# Mutating a helical minibinder against a sea star PDZ domain-containing protein

The starting design is an 89-residue minibinder that lays its first two helices against a helix and adjoining loops of its target, a PDZ domain-containing protein from sea stars (Asteroidea).

Target sequence, possibly a single domain of the protein: MEECENDPRTRTLDVTLQGGAPWGFSVKGGSEHRCPLTIARIEPGGKASQSGALQVDDIILSINSVECEAHTEAIQLVKGSPDTLQLIIQRFVGPSVHLSGC

Starting design: EEEEEEEDDDEEEELQLFLAMMRSKIGSLQEKIDKGKATASGIRRLYILIGIARANYPGPESQARIDELRALLDDAAAAYVAKLAKKKQ

The predicted pose of the binder on its target:
Amino acid sequence: MEECENDPRTRTLDVTLQGGAPWGFSVKGGSEHRCPLTIARIEPGGKASQSGALQVDDIILSINSVECEAHTEAIQLVKGSPDTLQLIIQRFVGPSVHLSGC
Amino acid sequence: EEEEEEEDDDEEEELQLFLAMMRSKIGSLQEKIDKGKATASGIRRLYILIGIARANYPGPESQARIDELRALLDDAAAAYVAKLAKKKQ
């Protein structure tokens, strides 16, 4: 009796940024607001943008191997990362219809 | 224009929100200890977050407020240890 489907169209990704703050992204949501922590913005030209590994609306699951639920915990973990920042995120990669307008 | 209003206050607000959340989590830890749901790993996570905040806010006033929070966590951790020792007997 196994649930054949383990994945609704989300992926869990390990992202590592290098070089220290500023990392070039911001965070929204969190348990304070009863919603998931997510990437709110990626700063053009910043480290997150240059990495290409993060996207807006990625759900943050952990930072530097510390699970985080609250927005304020995420802020402290990110602020406390002097040289490298490791994130585990969850991303929806579902089959959005993409019109080939090209 | 005079937008120098409250950029530094954002950092103070960050600390205030963190301290409030941590105090709430430490308060709930007593309940988890009573229910046997507390773990050493969960307590260690709270100590890690406090240590990070100490590094993030080196000013003496901020340090004093973070140390008050740590004292609350120390009390909860002592209750956890006492509960374990009592259960062993």

Every structure and effect on binding described here is a computational prediction, not a measurement.

On binder helix 1, Glu11 and Glu14 form salt bridges with target Lys79, and Lys25 with target Glu69 and Glu73. Between them, Phe18 rests on target Gln76 and Met21 on target Glu32, Ala70 and Thr72. On helix 2, Arg45 pairs with target Glu73, and Leu49 covers target Glu73 and Leu77. Binder Ile52, Asn56 and Tyr57 gather around target Gln76. All mutations are in the binder.

1. The mutant p.Ile52Gln is superior to the starting design by the score and becomes the current lead. Isoleucine lies against target Gln76, whereas glutamine reaches target Leu77 and Gly80, and binder Met22 gains contact with target Glu73. The longer, more flexible side chain may let the helices settle together differently.

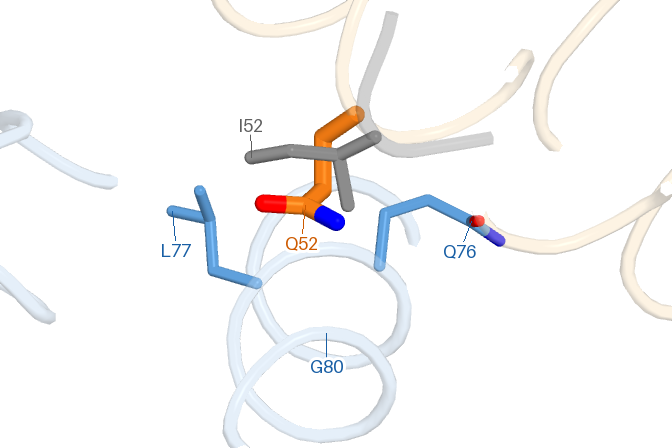
The p.Ile52Gln site, with the old side chain gray, the new one orange, and target Gln76, Leu77 and Gly80 blue. Here and below, any dashes link polar atoms that lie close in one sampled model; the text goes by what most predictions agree on, which may be fewer bonds.

2. The mutation p.Arg45Tyr is strongly disfavored by the calculation. Arginine donates a hydrogen bond to the backbone of target Glu67 and pairs with target Glu73; the mutant cannot be placed reliably on the target. A neutral, rigid ring probably cannot replace a flexible cation at this acidic patch.

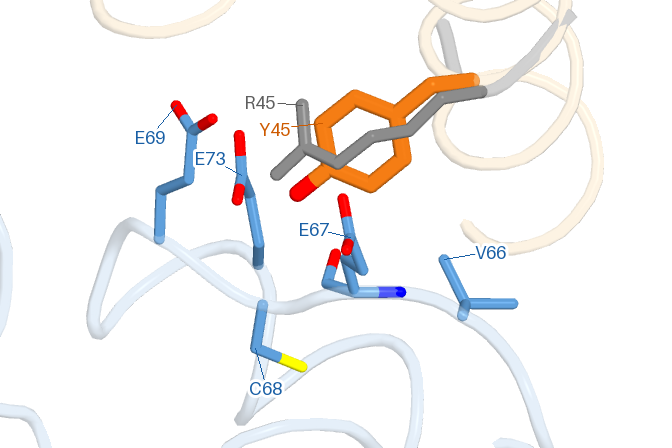
The p.Arg45Tyr mutant laid onto the earlier pose, near target Glu67, Glu69 and Glu73.

3. With p.Glu7Met, the design is more likely to bind, by the model, and the mutation is kept. Neither side chain at this loop position touches the target consistently, so the contacts do not explain the gain.

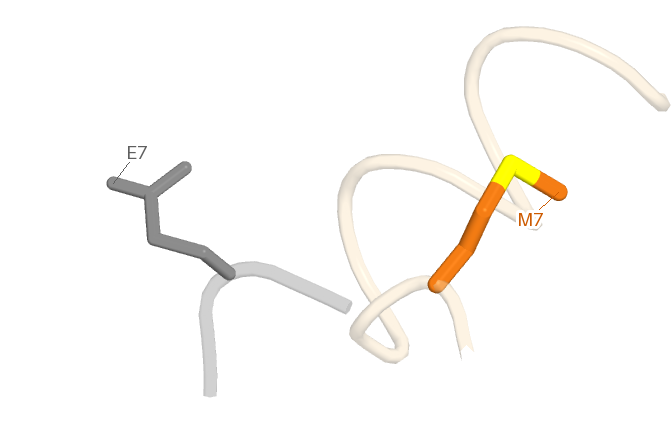
The p.Glu7Met site, with the old binder laid onto the new pose and no target residue near enough to draw.

4. The mutant p.Met21Asp is about level with the current lead by the score and is not adopted. Methionine in helix 1 touches target Glu32, Ala70 and Thr72. Aspartate keeps the Thr72 contact and sits against the like-charged target Glu73. That this costs so little suggests a tolerant position.

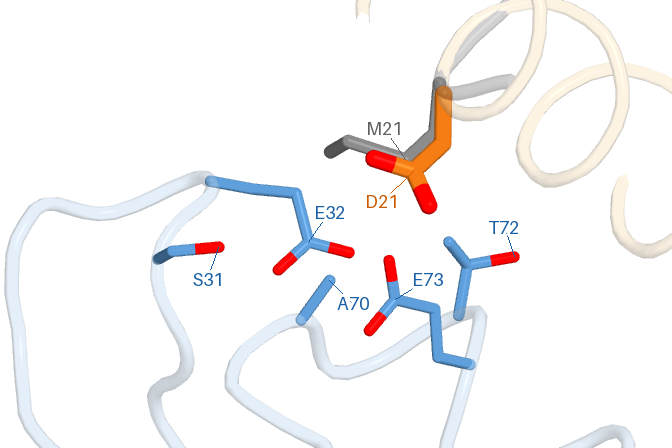
The p.Met21Asp site with target Glu32, Ala70, Thr72 and Glu73.

5. Together, p.Glu11Ser, p.Leu17Phe and p.Ala53Glu are far inferior by the score. No dependable complex emerges. Serine removes a charge that pairs with target Lys79, while binder Leu17 and Ala53, which only graze target Thr72 and Gln76 respectively, become bulkier. Lost attraction or crowding could be responsible.

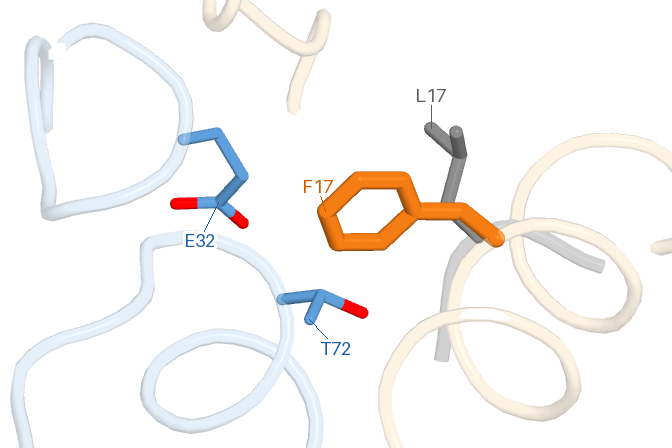
The p.Leu17Phe site laid onto the earlier pose, beside target Glu32 and Thr72.

6. The combination of p.Gly42Glu, p.Gln52Val and p.Ala78Gly is favored by the calculation, and all three join the current lead. Valine gives up glutamine's contact with target Gly80 and lies against target Gln76 and Leu77. Binder positions 42 (helix 2) and 78 (helix 3) make no lasting target contact before or after. Reaching target Leu77, as both replacements for Ile52 do, may help, but valine's share of the gain is not isolated.

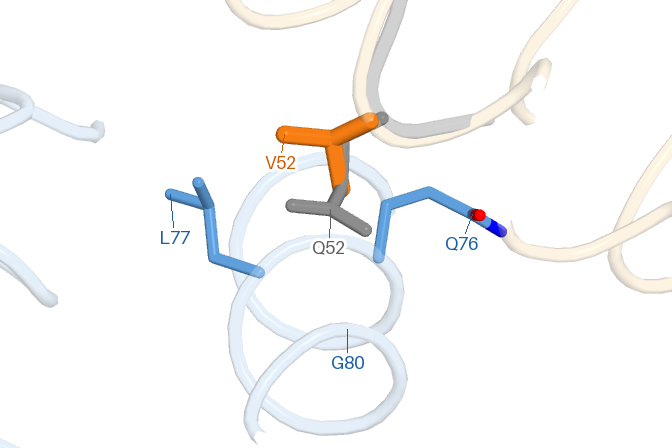
The p.Gln52Val site with target Gln76, Leu77 and Gly80.

7. With p.Leu49Thr, the design is less likely to bind, by the model, so leucine stays. Leucine spans target Val66, Glu73 and Leu77, but the shorter, polar threonine reaches only Glu73. Nearby, binder Lys25 loses its salt bridge to target Glu69, and Arg45 trades its usual polar bonds for a salt bridge to target Glu67. Leucine seems both to cover a hydrophobic patch and to steady its neighbors.

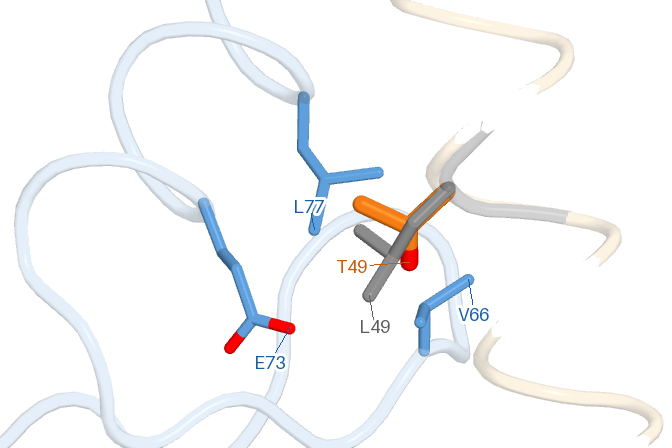
The p.Leu49Thr site with target Val66, Glu73 and Leu77.

8. The mutant carrying p.Glu11Arg, p.Phe18Ile and p.Ala53Lys is heavily disfavored by the calculation. Its position on the target is uncertain. Judging from the current lead, arginine would face the like charge of target Lys79, isoleucine would remove the ring lying on target Gln76, and lysine would add bulk beside that glutamine. Any of these could contribute.

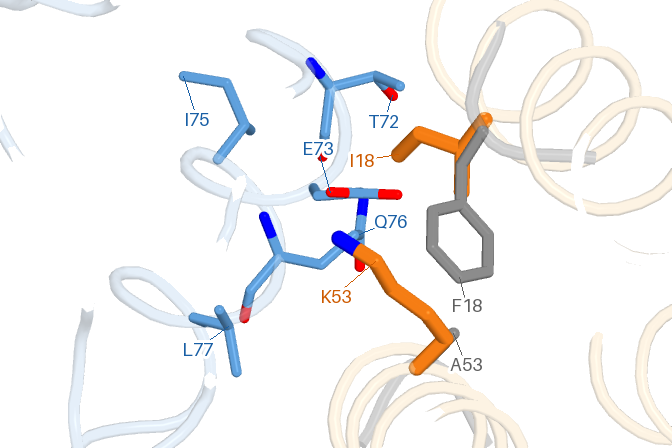
The p.Phe18Ile and p.Ala53Lys sites laid onto the earlier pose, near target Thr72, Gln76 and Leu77.

9. The mutation p.Leu17Ala is neither favored nor disfavored by the calculation and is not carried forward. Both side chains merely brush target Thr72, suggesting that this helix 1 position contributes little.

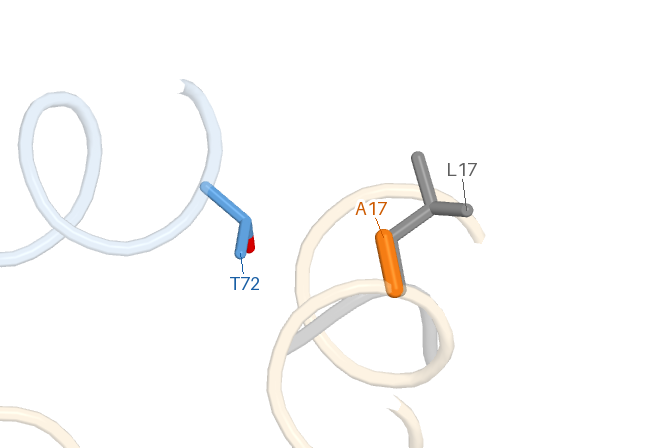
The p.Leu17Ala site with target Thr72.

10. Combining p.Glu11Asp, p.Arg45Met and p.Leu49Val gives a mutant inferior by the score. Aspartate still pairs with target Lys79, though binder Glu14 no longer does. Methionine touches target Val66 but cannot make arginine's polar bonds, and valine keeps only target Leu77 among leucine's partners. New packing elsewhere, including binder Ile48 on target Val66, apparently does not compensate.

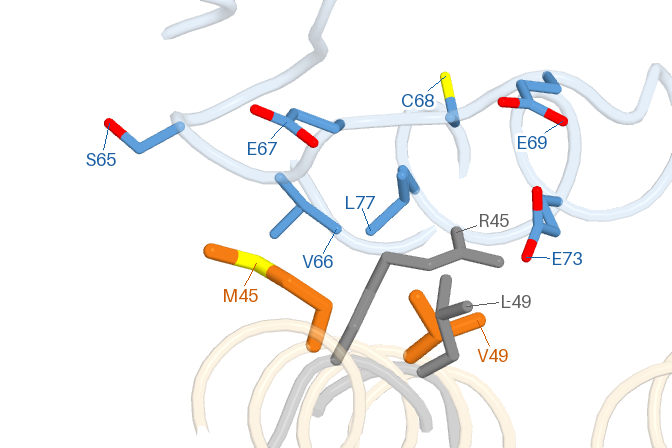
The p.Arg45Met and p.Leu49Val sites with target Val66, Glu67, Glu73 and Leu77.

11. With p.Lys25Arg, p.Arg45His and p.Tyr57Ile, binding is much less likely, by the model. No trustworthy arrangement is found. Position 25 stays positive, but the shorter, mostly neutral histidine is unlikely to bridge target Glu67 and Glu73, and isoleucine lacks the hydroxyl with which tyrosine can bond to target Gln76. These effects cannot be separated here.

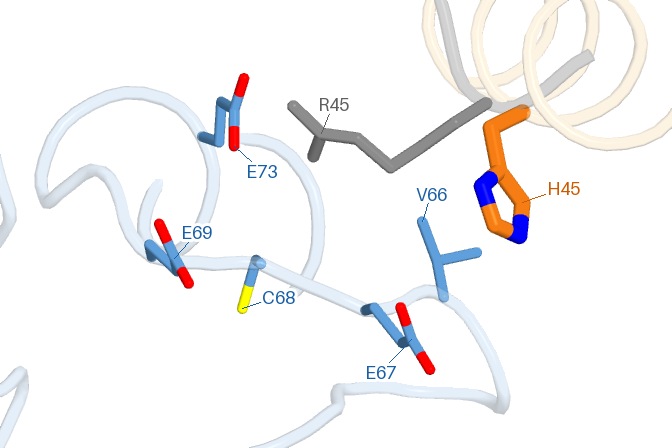
The p.Arg45His site with target Glu67, Glu69 and Glu73.

12. The mutation p.Arg45Tyr, now made in the updated lead, is again far inferior by the score. Arginine's links to target Glu67 and Glu73 give way to an unresolved complex, strengthening the inference that its charge and reach matter.

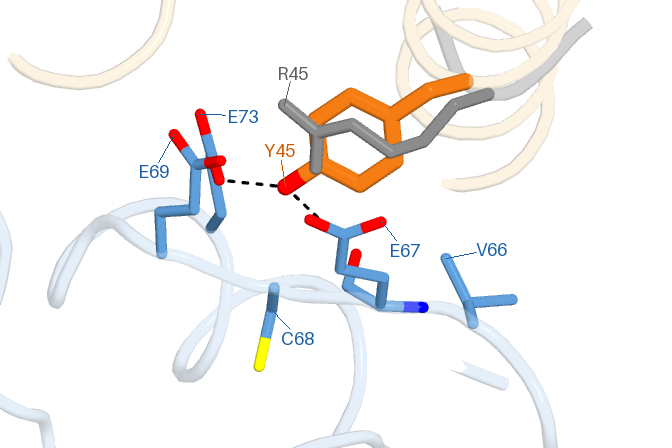
The p.Arg45Tyr site with target Val66, Glu67 and Glu73.

13. The set p.Phe18His, p.Lys25Pro and p.Leu49Phe is strongly disfavored by the calculation. The binder shifts, although histidine still hydrogen-bonds to target Thr72 and Phe49 retains leucine's partners. Proline loses the salt bridges to target Glu69 and Glu73, and binder Met21, Met22 and Val52 each lose some packing. Proline may also distort helix 1, but it is not tested alone.

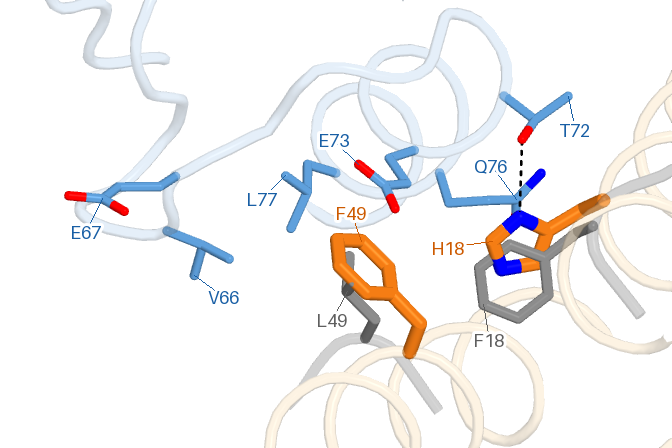
The p.Leu49Phe and p.Phe18His sites with target Val66, Thr72, Glu73, Gln76 and Leu77.

14. The mutant p.Asn56Ile is far less likely to bind, by the model. At the end of helix 2, asparagine hydrogen-bonds to both the backbone and side chain of target Gln76 and leans on target Lys79. With isoleucine, no convincing placement remains, probably because a branched hydrocarbon cannot supply those bonds.

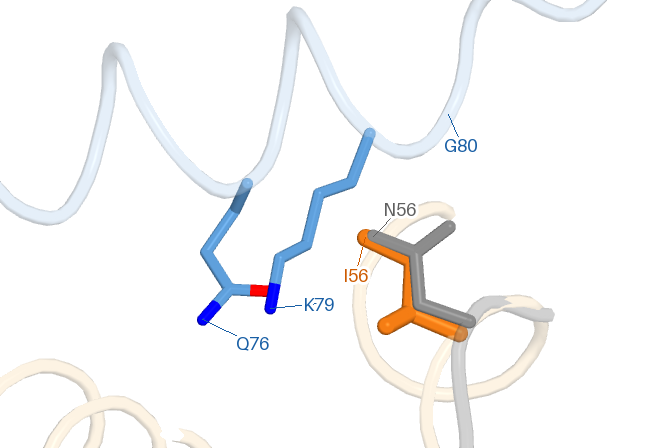
The p.Asn56Ile site with target Gln76, Lys79 and Gly80.

15. Made together, p.Phe18Gln, p.Leu49Ile and p.Asn56Asp are greatly inferior by the score. The new contacts are too uncertain to read. The mutations remove the ring on target Gln76, reshape the side chain covering target Val66 and Leu77, and replace asparagine's hydrogen-bond donor with a charged acceptor. Each is a plausible cause.

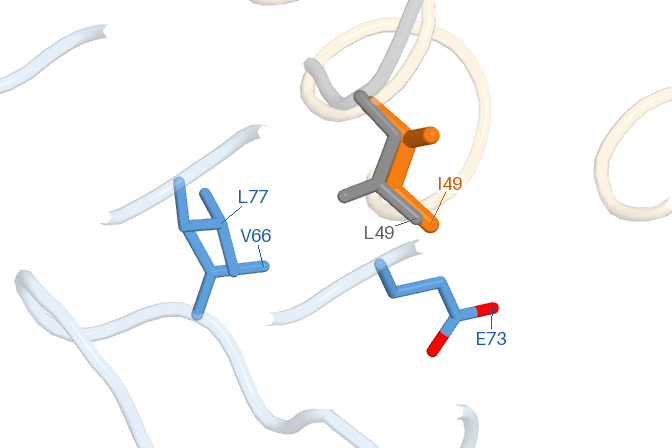
The p.Leu49Ile site laid onto the earlier pose, with target Val66, Glu73 and Leu77.

16. The mutant with p.Phe18Ser, p.Lys25Arg and p.Asn56Ile is sharply disfavored by the calculation, and the current lead stands. Both the ring and the amide that meet target Gln76 are gone, and the binder has no well-defined seat. Since p.Asn56Ile alone causes a large drop, this says little about the other two mutations.

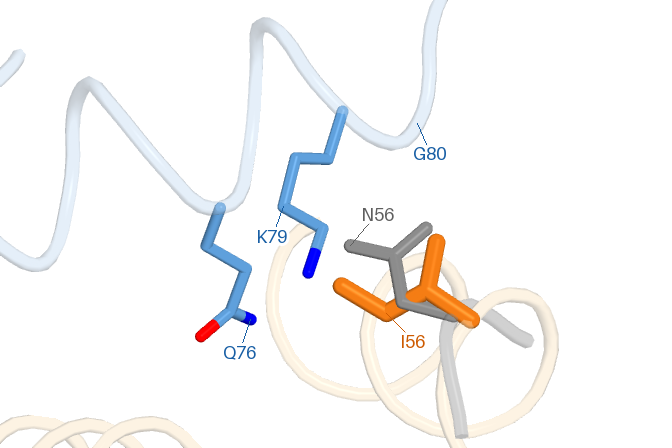
The p.Asn56Ile site in this triple mutant, with target Gln76, Lys79 and Gly80.

The best design overall carries p.Glu7Met, p.Gly42Glu, p.Ile52Val and p.Ala78Gly. It is far superior to the start by the score, and its interface is predicted with confidence.

Final design: EEEEEEMDDDEEEELQLFLAMMRSKIGSLQEKIDKGKATASEIRRLYILIGVARANYPGPESQARIDELRALLDDAAGAYVAKLAKKKQ

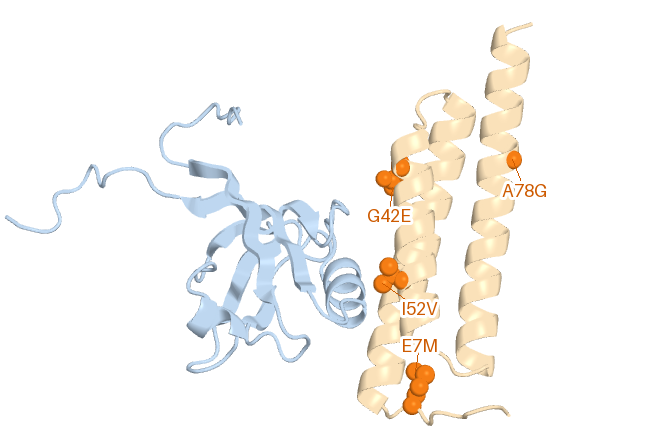
The whole final complex, with the target pale blue, the binder pale orange, and side chains that differ from the start as orange spheres.

Against this target, the predictions favor a hydrophobic center flanked by complementary charges. Binder Leu49 covers target Val66 and Leu77, with a compact Val52 beside it. Positive Arg45 and Lys25 face the acidic patch around target Glu73, while negative Glu11 and Glu14 meet target Lys79. Target Gln76 is held by the amide of binder Asn56 and the aromatic side chains of Phe18 and Tyr57.

Single mutations give the clearest support to Arg45, Leu49 and Asn56. Binder Glu11, Phe18, Lys25 and Tyr57 change only in combinations, and Glu14 is untested. Positions 17 and 21 tolerate the substitutions tried, and position 7 shows that predicted gains can arise away from the contacts. The predictions argue against neutral replacements for Arg45, a small polar residue at 49, and a side chain at 56 that cannot hydrogen-bond to target Gln76.